# Mutating a minibinder against Legionella 8-oxo-dGTP diphosphatase

The target was 8-oxo-dGTP diphosphatase from Legionella, a member of an enzyme family that clears oxidized nucleotides before they enter DNA.

Target sequence: MKVAVAVITDARQRILITQRSQKTTHAGYWEFPGGKLEAGEEATLALIREIEEEVGLEVLHYTFLGEVNHTYSQHRVSLLIYHVDKFSGEAYPREGQMDLRWVDANSLQQFAFPAANLEIIKLLKKQHIIYR

The binding site combined a largely hydrophobic sheet surface (V3, V68, V77, L79, I81), loops carrying H26, Y72 and H75, and a charged region around R20, E50, E53, E54 and E95. The binder had 67 residues and met this site with two helices.

Starting binder sequence: QKKKKSSDDDDDEDAELRSLAEEALEEFERALANAGSGGSSAEVYQALFMALTIRKVYYRHLRRKAQ

The two are predicted to dock like this:
Amino acid sequence: MKVAVAVITDARQRILITQRSQKTTHAGYWEFPGGKLEAGEEATLALIREIEEEVGLEVLHYTFLGEVNHTYSQHRVSLLIYHVDKFSGEAYPREGQMDLRWVDANSLQQFAFPAANLEIIKLLKKQHIIYR
Amino acid sequence: QKKKKSSDDDDDEDAELRSLAEEALEEFERALANAGSGGSSAEVYQALFMALTIRKVYYRHLRRKAQ
């Protein structure tokens, strides 16, 4: 299974994160936009499609950041992580997300501690997109 | 021949994604337990990233079915 994951930055170098409903879960679970590749779909097409479906943005420019993967008993799962630094439109919650925020990279650690933030921050530093 | 594809394929995908989400959570819990013995926090963070992303895929799949 392959999943496209989007790190979307605006002109202020803020990162887009979304939040799902809190009705049955703990508060503060934030996520990056993205989704599973369809059969035979190229990862970059999945990236463009999922970003439009989730937050209504038209992707104009992306670069590959890296891959995080693991082999489970029945499946290998690969997260294909892209930086999106150019887009058109205004982001809004199209799939019933409770909230959507643009946050500074430093605020990701303070605002919520999902491990996704730490992996993304490591990739952004490795590619020299952000400092420390 | 493709008439029943959507119903059977959806049920198979449900079970597959649920199983992946459950296993990914188990891997995270295992990594967390190991970190308590002085293990690497990087392993815990990667396992959580995988678990949350797979859970998102599963919940989005369920949401699309309900529409």
């Amino acid at each position: 299974m392959k999943v496209a994951v989007a790190v979307i930055t605006d002109a202020r170098q803020r990162i887009l994160i979304t939040q799902r409903s809190q009705k049955t879960t703990h508060a503060g679970y934030w996520e990056f936009p993205g989704g599973k590749l369809e059969a035979g779909e190229e990862a970059t097409l999945a990236l463009i499609r999922e970003i439009e479906e989730e937050v209504g943005l038209e992707v104009l420019h992306y670069t590959f950041l890296g891959e995080v993967n693991h082999t489970y008993s029945q499946h290998r799962v690969s997260l294909l992580i892209y930086h999106v630094d150019k887009f058109s439109g205004e982001a809004y919650p199209r799939e019933g997300q409770m909230d959507l925020r643009w946050v500074d990279a430093n605020s990701l650690q303070q605002f919520a501690f999902p491990a996704a933030n730490l992996e993304i921050i490591k990739l952004l530093k490795k590619q020299h997109i952000i400092y420390r | 021949q493709k008439k029943k594809k959507s119903s059977d394929d959806d049920d198979d995908e449900d079970a597959e994604l649920r199983s992946l989400a459950e296993e990914a959570l188990e891997e995270f819990e295992r990594a967390l337990a190991n970190a308590g013995s002085g293990g690497s926090s990087a392993e815990v963070y990667q396992a959580l990233f995988m678990a949350l992303t797979i859970r998102k895929v599963y919940y989005r799949h369920l949401r699309r079915k309900a529409q």

All structures and binding effects described here were computed, and none was measured. Each design was built on the best one so far, called the current lead, and compared with it.

## E23F and E27L

In the binder's first helix, E23 hydrogen-bonded to target S73, and both E23 and E27 lay against target Y72. The E23F/E27L pair was predicted to reduce affinity sharply. No reliable bound arrangement emerged, and the starting design remained the lead. Two hydrophobic side chains probably could not replace the polar contacts at this loop.

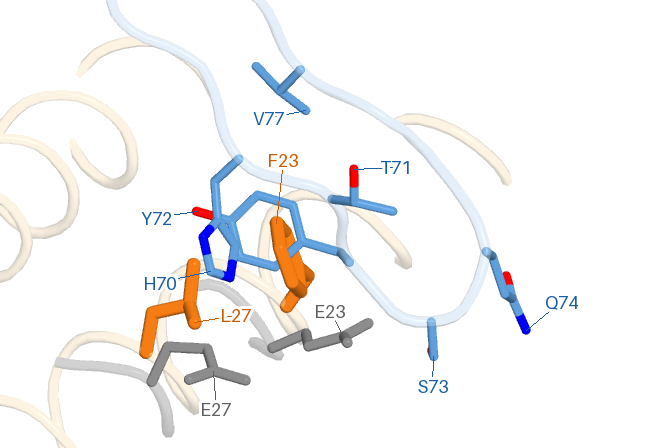
E23F and E27L overlaid on the earlier design's pose near target H70, Y72 and S73, with old side chains gray, new ones orange and target residues blue. In every panel, a dashed line is a polar contact in that particular model; the description keeps to bonds found in a majority of the models.

## E16V and A24Q

Also in the first helix, binder E16 rested on target H75 and binder A24 on target Y72. Modelled against the target, E16V/A24Q showed a large loss in affinity and was dropped. The model could not place it with confidence. Glutamine may have crowded a space suited to alanine, while valine is short and a poor helix former.

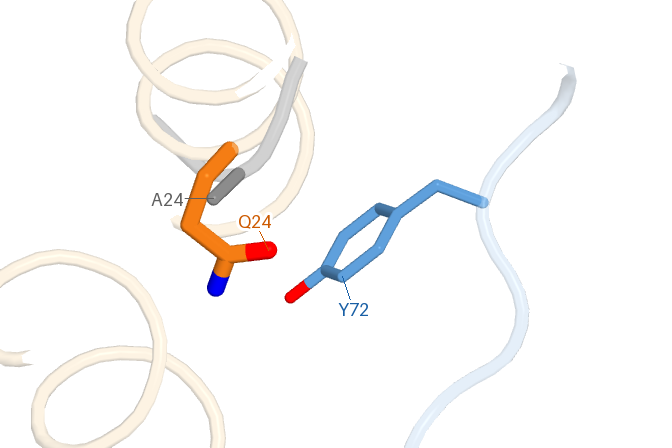
A24Q overlaid on the earlier design's pose beside target Y72.

## L52Q and R64I

In the second helix, binder L52 touched target Y29. Binder R64 formed salt bridges with target E50 and E53 but sat near the like charge of target R49. L52Q/R64I did not appreciably move predicted binding, so the lead was unchanged. Q52 met target F113, I64 had no stable partner, and binder R60 lost contacts with target G34 and E54. The R64 salt bridges appeared dispensable, perhaps because nearby repulsion offset them.

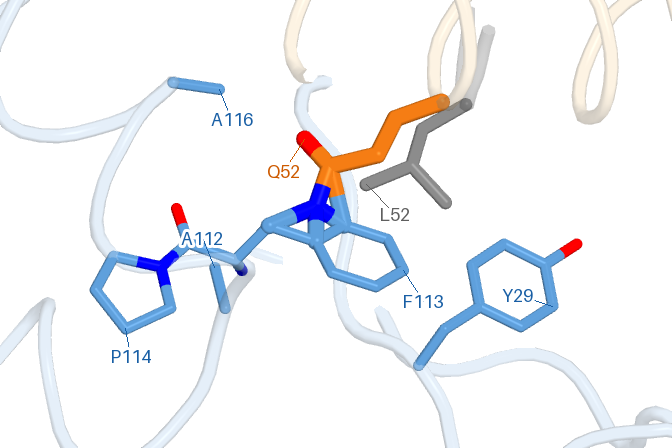
L52Q with target Y29, F113 and P114.

## L20F and L52I

Binder L20 sat among target M1, Y72, H75 and V77, while binder L52 leaned on target Y29. With L20F/L52I, the predicted association deteriorated greatly, and the pair was discarded. No dependable complex was obtained. Phenylalanine may have overfilled the niche around position 20, although a contribution from isoleucine could not be excluded.

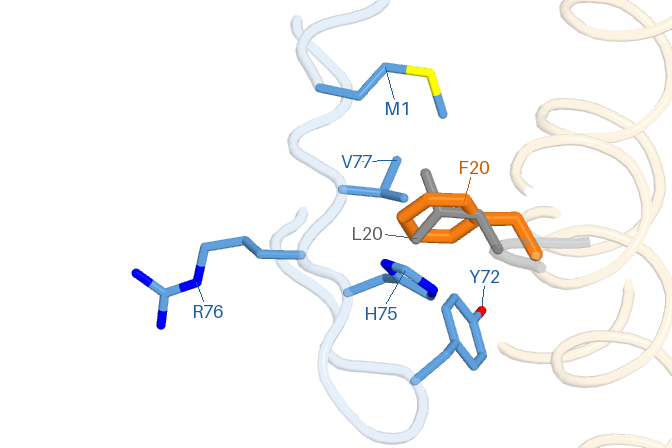
L20F with target M1, Y72, H75 and V77.

## L20V and K56R

L20V changed the same binder niche residue. Binder K56 formed a salt bridge with target E54, hydrogen-bonded to the backbone of target F32, and lay close to target E31 and R20. The L20V/K56R pair was strongly affinity-reducing in the prediction and was not kept. Its position on the target was uncertain. Valine may have underfilled the niche, or arginine's broad tip may have fitted poorly where lysine's compact one had bound.

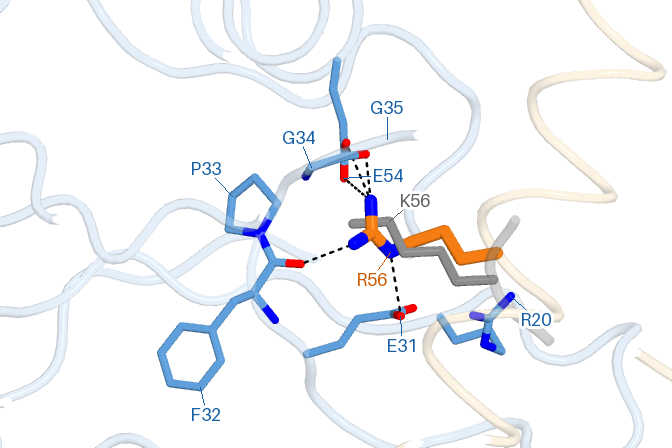
K56R with target R20, E31, F32 and E54.

## F28W and R55S

Binder F28, in the first helix, had no persistent target contact, and binder R55, in the second, only grazed target Y29. F28W/R55S gave a predicted gain in affinity and became the current lead.

S55 hydrogen-bonded to target R20, while W28 still lacked a steady partner. The backbone of binder L52 also bonded to target R20, and binder Y59 reached target T25, although binder Y45 and F49 lost contacts along target A115, A116 and L118. Replacing a long cation with a small hydroxyl plausibly eased the approach to target R20, but the two mutations were not tested separately.

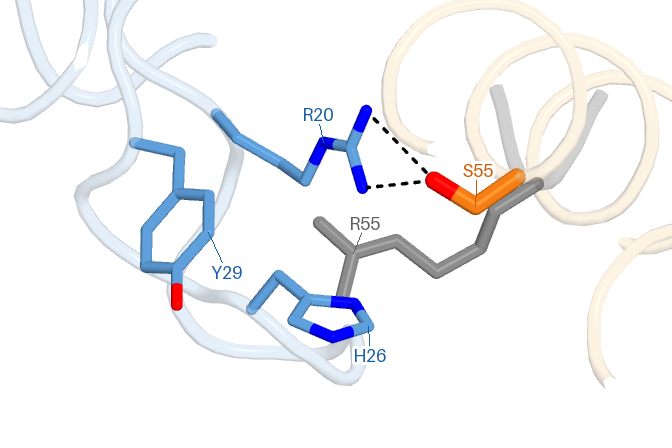
R55S with target R20, H26 and Y29.

## E16S and A24M

Binder E16 and A24 still lay against target H75 and Y72, respectively. E16S/A24M was predicted to impair binding severely and was set aside. S16 scarcely reached target H75, M24 made no lasting contact, and binder R60 lost its hydrogen bond to target G34. As with E16V/A24Q, shortening position 16 while enlarging position 24 was unfavorable, and either could have been responsible.

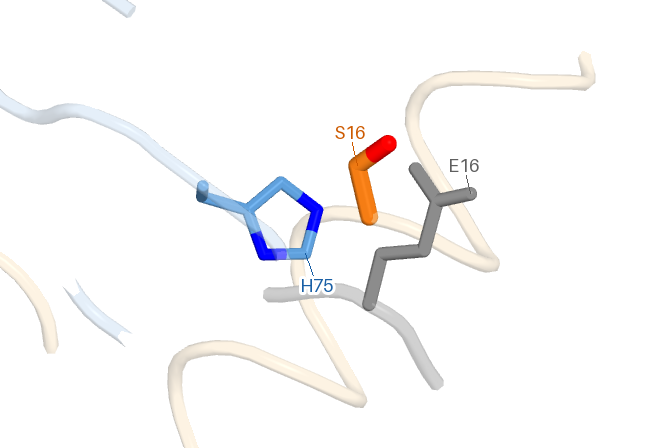
E16S beside target H75.

## F49I and K56V

Binder F49 covered target L79, I81 and I120. Binder K56 now bonded to the backbones of target F32 and G34 as well as pairing with target E54. With F49I/K56V, the computed association weakened drastically, and the lead stood. No convincing binding mode was found. Valine could supply none of lysine's polar bonds, and isoleucine probably covered less of the hydrophobic patch.

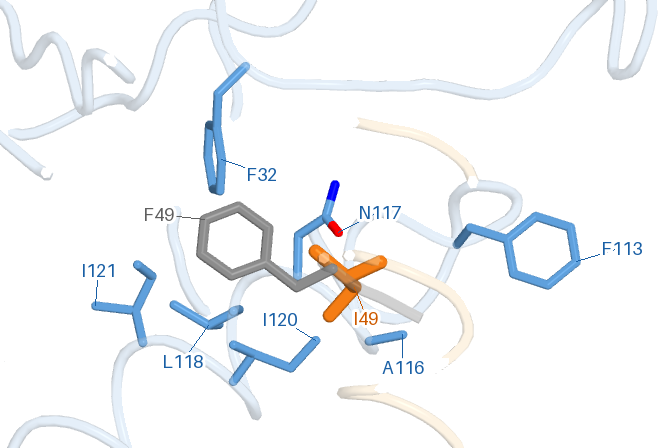
F49I overlaid on the earlier design's pose near target F32, F113, A116 and I120.

## L48I and K56N

Binder L48 touched target A116, and binder K56 held its network with target E31, F32, G34 and E54. L48I/K56N was predicted to be affinity-reducing and was not retained. I48 shifted to target P114, while N56 only brushed target R20 and E31. New contacts elsewhere, including binder W28 with target H26, did not compensate. Asparagine presumably lacked both the reach and the charge for this recess.

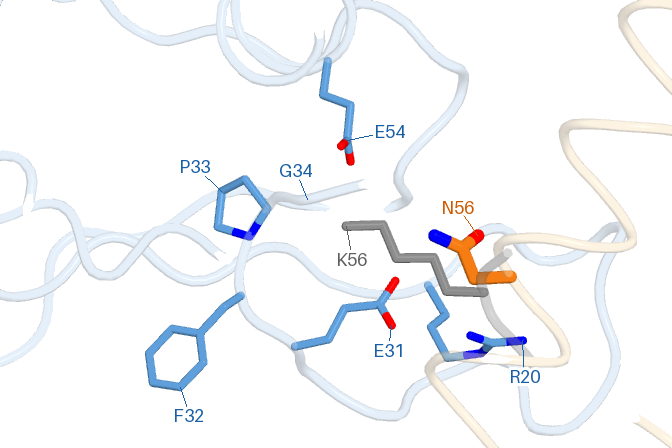
K56N with target R20, E31, F32, G34 and E54.

## M50F and Y59E

In the second helix, binder M50 lay on target V77 and L79. Binder Y59 contacted target T24 and T25, with a hydrogen bond to the latter. For M50F/Y59E, the calculation indicated a gain in affinity, and this design became the current lead.

F50 kept the methionine's partners and added target V68, N69, H70 and Y72. E59 retained the threonine contacts and gained a hydrogen bond to the backbone of target T25. A few contacts were lost, including binder F49 with target I81. A broad ring probably suited the sheet surface, and a carboxylate the loop's hydrogen-bond donors, so both mutations may have helped.

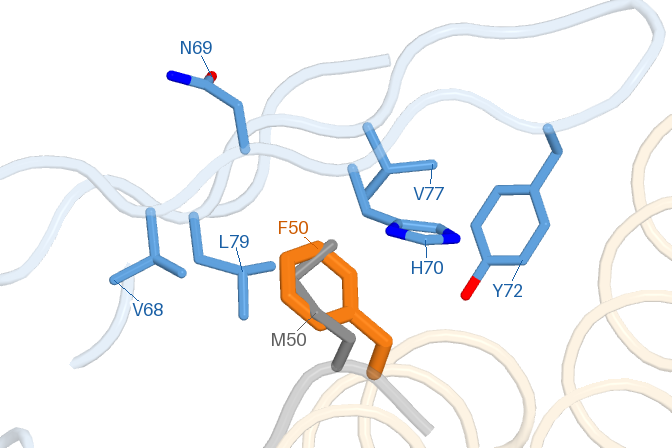
M50F with target V68, N69, H70, Y72, V77 and L79.

## Y45F and F50L

Binder Y45 rested on target P114 and A115, and binder F50 spanned the sheet from target V68 to L79. Y45F/F50L impaired predicted binding, leaving the lead in place. F45 touched target A115 and A116, while L50 kept only target H70 and L79. Binder E59 gained a salt bridge with target R20. Reduced coverage at position 50 was the likelier cause of the decline, consistent with the earlier advantage of the phenylalanine design over the methionine one.

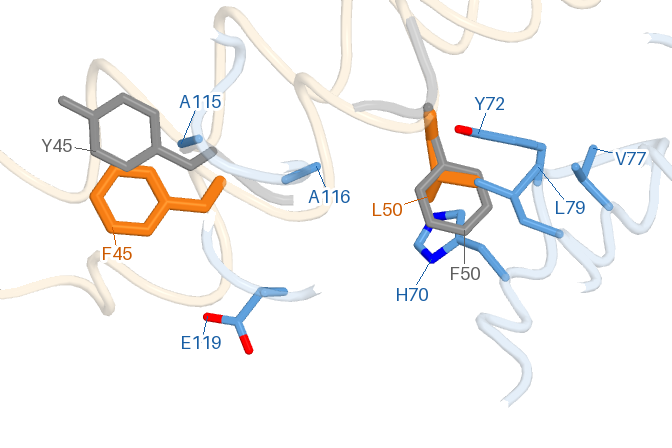
F50L and Y45F with target H70, Y72, V77, L79, A115 and A116.

## E13D and F49G

Binder E13 formed a salt bridge with target K36, and binder F49 contacted target L79, A116 and I120. With E13D/F49G, the modelled association deteriorated, and neither mutation was carried forward. D13 had no steady contact, and G49 only skimmed target P114 and A116. Gains elsewhere, such as a hydrogen bond from binder Q46 to target H70, were insufficient. Aspartate was probably too short for the bridge, while glycine removed hydrophobic bulk and may have loosened the helix.

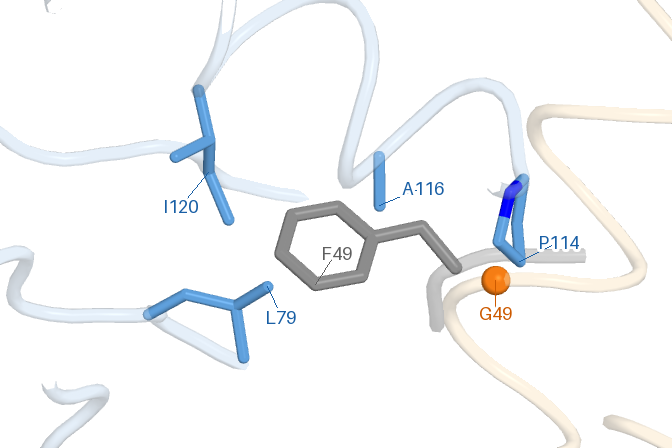
F49G with target L79, P114, A116 and I120.

## L48Y and F50Q

Binder L48 now lay against target Y29, and binder F50 covered the sheet around target V77 and L79. L48Y/F50Q was predicted to lower affinity greatly and was rejected. The model did not settle on a bound geometry. A polar amide probably matched the hydrophobic sheet poorly, and tyrosine may have been too bulky at position 48.

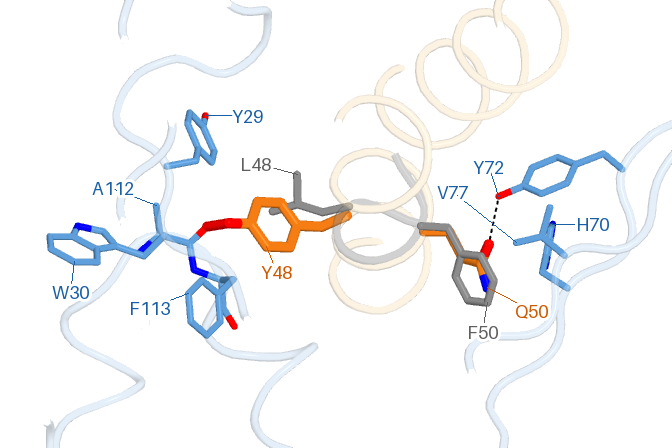
F50Q and L48Y with target Y29, H70, Y72, V77 and F113.

## E16M and K65R

In the current lead, binder E16 made only slight contact with target H75, and binder K65, near the C terminus, had no regular partner. E16M/K65R showed a computed gain in affinity and became the current lead.

M16 settled against target H75, while R65 still made no steady contact. Binder L17 also met target M1, and binder E59 formed a salt bridge with target R20. Methionine's long, nonpolar side chain plausibly covered the histidine better than glutamate, serine or valine could, though its effect was not isolated.

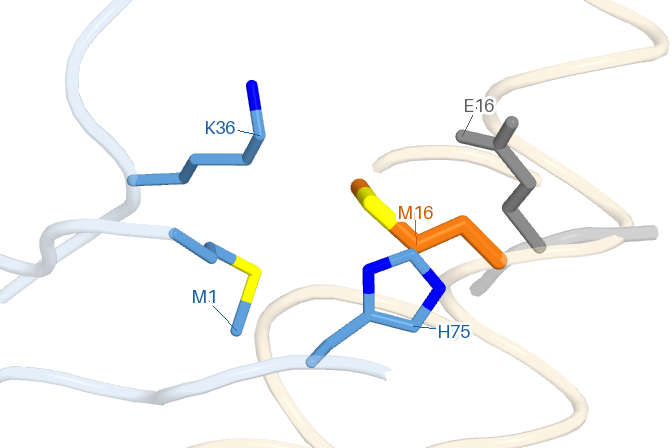
E16M with target M1, K36 and H75.

## L20I and I54L

Binder L20 occupied its niche among target M1, Y72, H75 and V77, and binder I54 shared target Y72 and V77. L20I/I54L was predicted to impair binding and was not adopted. Both new residues kept the same partners. Elsewhere, binder T53 lost target L79, while binder L17 gained target K36 and binder F50 regained target Y72. These contacts did not clearly explain the loss.

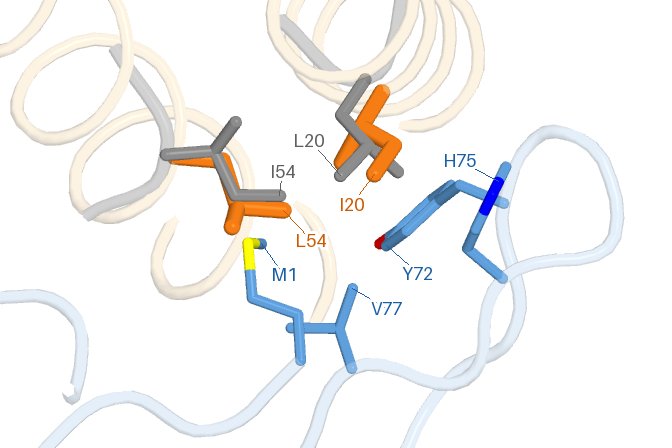
L20I and I54L with target M1, Y72, H75 and V77.

## L20I and E23D

Here L20I, in the same niche, accompanied a mutation of binder E23, which touched target Y72 and bonded to both the side chain and backbone of target S73. With L20I/E23D, the predicted association weakened, and the lead was retained. I20 lost target M1 and V77, and D23 lost the backbone bond. Both replacements seemed to reach less far into the site.

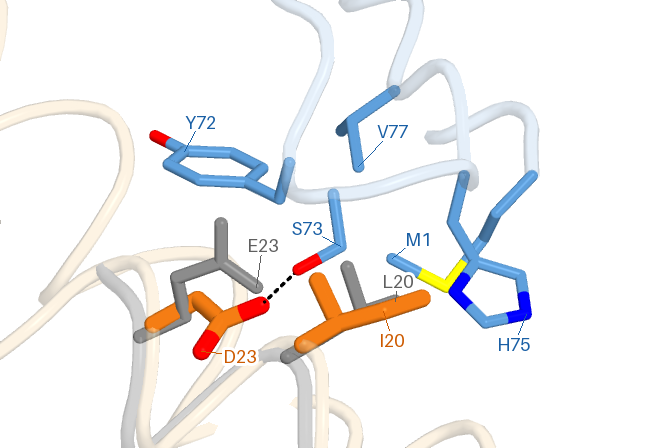
L20I and E23D with target M1, Y72, S73, H75 and V77.

## S19E and L20I

Binder S19 had no stable target contact, unlike its neighbor L20 in the niche beside target Y72. The S19E/L20I pair was affinity-reducing in the model and was dropped. E19 just reached target H75, I20 again lost target M1 and V77, and binder Y45 lost target P114. Isoleucine branches close to the backbone, which may have kept it from filling the niche as leucine did.

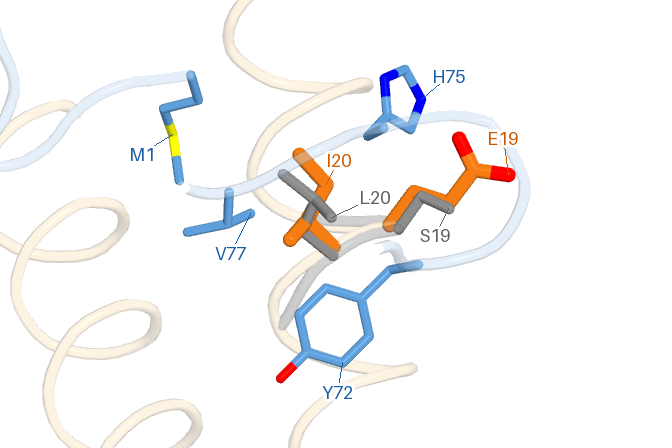
L20I and S19E with target M1, Y72, H75 and V77.

## L20I and E27D

Binder E27 hydrogen-bonded to target H70 and lay against target H70 and Y72, with binder L20 on the same face of the helix. L20I/E27D gave a predicted loss in affinity and did not replace the lead. D27 kept the hydrogen bond but not the packing, and I20 lost target M1. The repeated decline with different partner mutations pointed toward L20I as a shared cause.

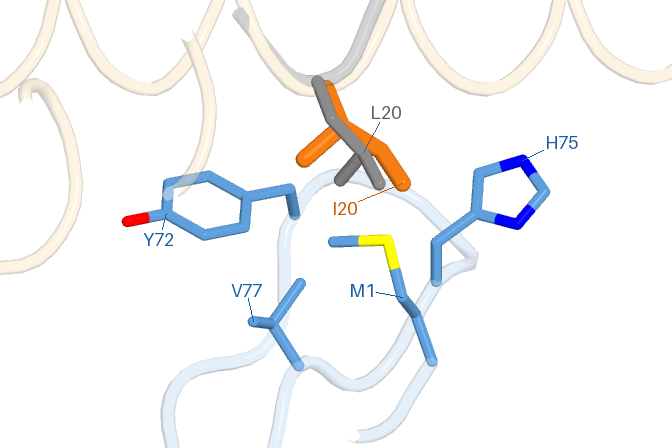
L20I with target M1, Y72, H75 and V77.

## E26R and I54L

Binder E26 had no steady partner on the target, and binder I54 contacted target Y72 and V77. E26R/I54L left predicted binding about the same, and the lead stayed. R26 made no lasting contact, and L54 kept both partners. Binder E59 lost its salt bridge to target R20, while binder L17 and F50 gained contacts with target K36 and Y72, respectively. Position 54 apparently tolerated either isomer, further implicating L20I in the L20I/I54L result.

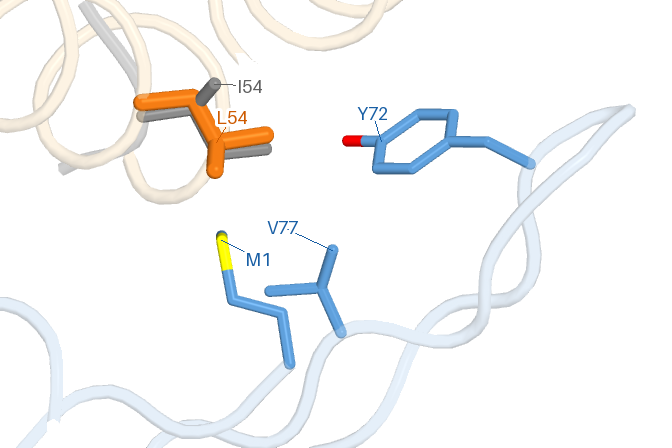
I54L with target M1, Y72 and V77.

## The resulting design

The best design carried E16M, F28W, M50F, R55S, Y59E and K65R. It was predicted to bind far better than the starting design, with a confidently modelled interface in which binder W28 now rested on target H26 and Y29.

Final binder sequence: QKKKKSSDDDDDEDAMLRSLAEEALEEWERALANAGSGGSSAEVYQALFFALTISKVYERHLRRRAQ

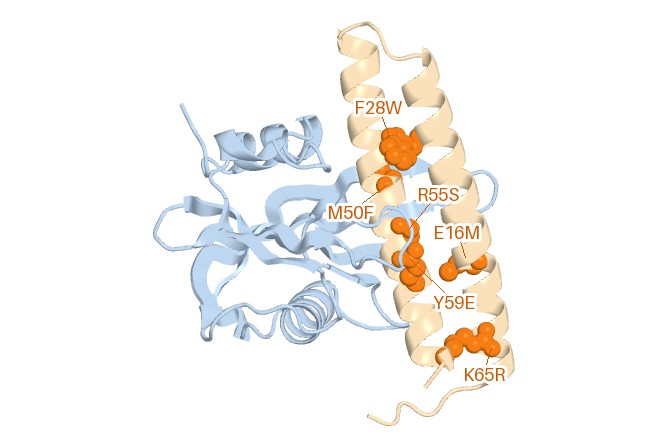
The final complex, with the target pale blue, the binder pale orange and side chains that differ from the start shown as orange spheres.

## What the predictions favored

Because mutations came in pairs, the preferences at single positions remained inferences. Over the target's sheet, the predictions favored aromatic binder residues F49 and F50, supported by T53, V57 and isoleucine or leucine at 54. Around target Y72 and H75, they favored leucine at binder position 20, a small alanine at 24 and methionine at 16. Glutamates at binder positions 13, 23 and 27 had the reach to engage target K36, S73 and H70, respectively.

In the charged region, the favored arrangement placed binder K56 against target E54 and the nearby backbone, with binder R60, which was never mutated, among the target's glutamates. Small, polar S55 and acidic E59 on the binder complemented target R20 and T25.

The predictions argued against replacing binder L20, even with its isomer, against smaller or polar side chains at 49 and 50, and against substituting K56, even with arginine. Designs that enlarged A24, or that shortened the glutamates at 13, 23 and 27 or made the latter two hydrophobic, also fared worse.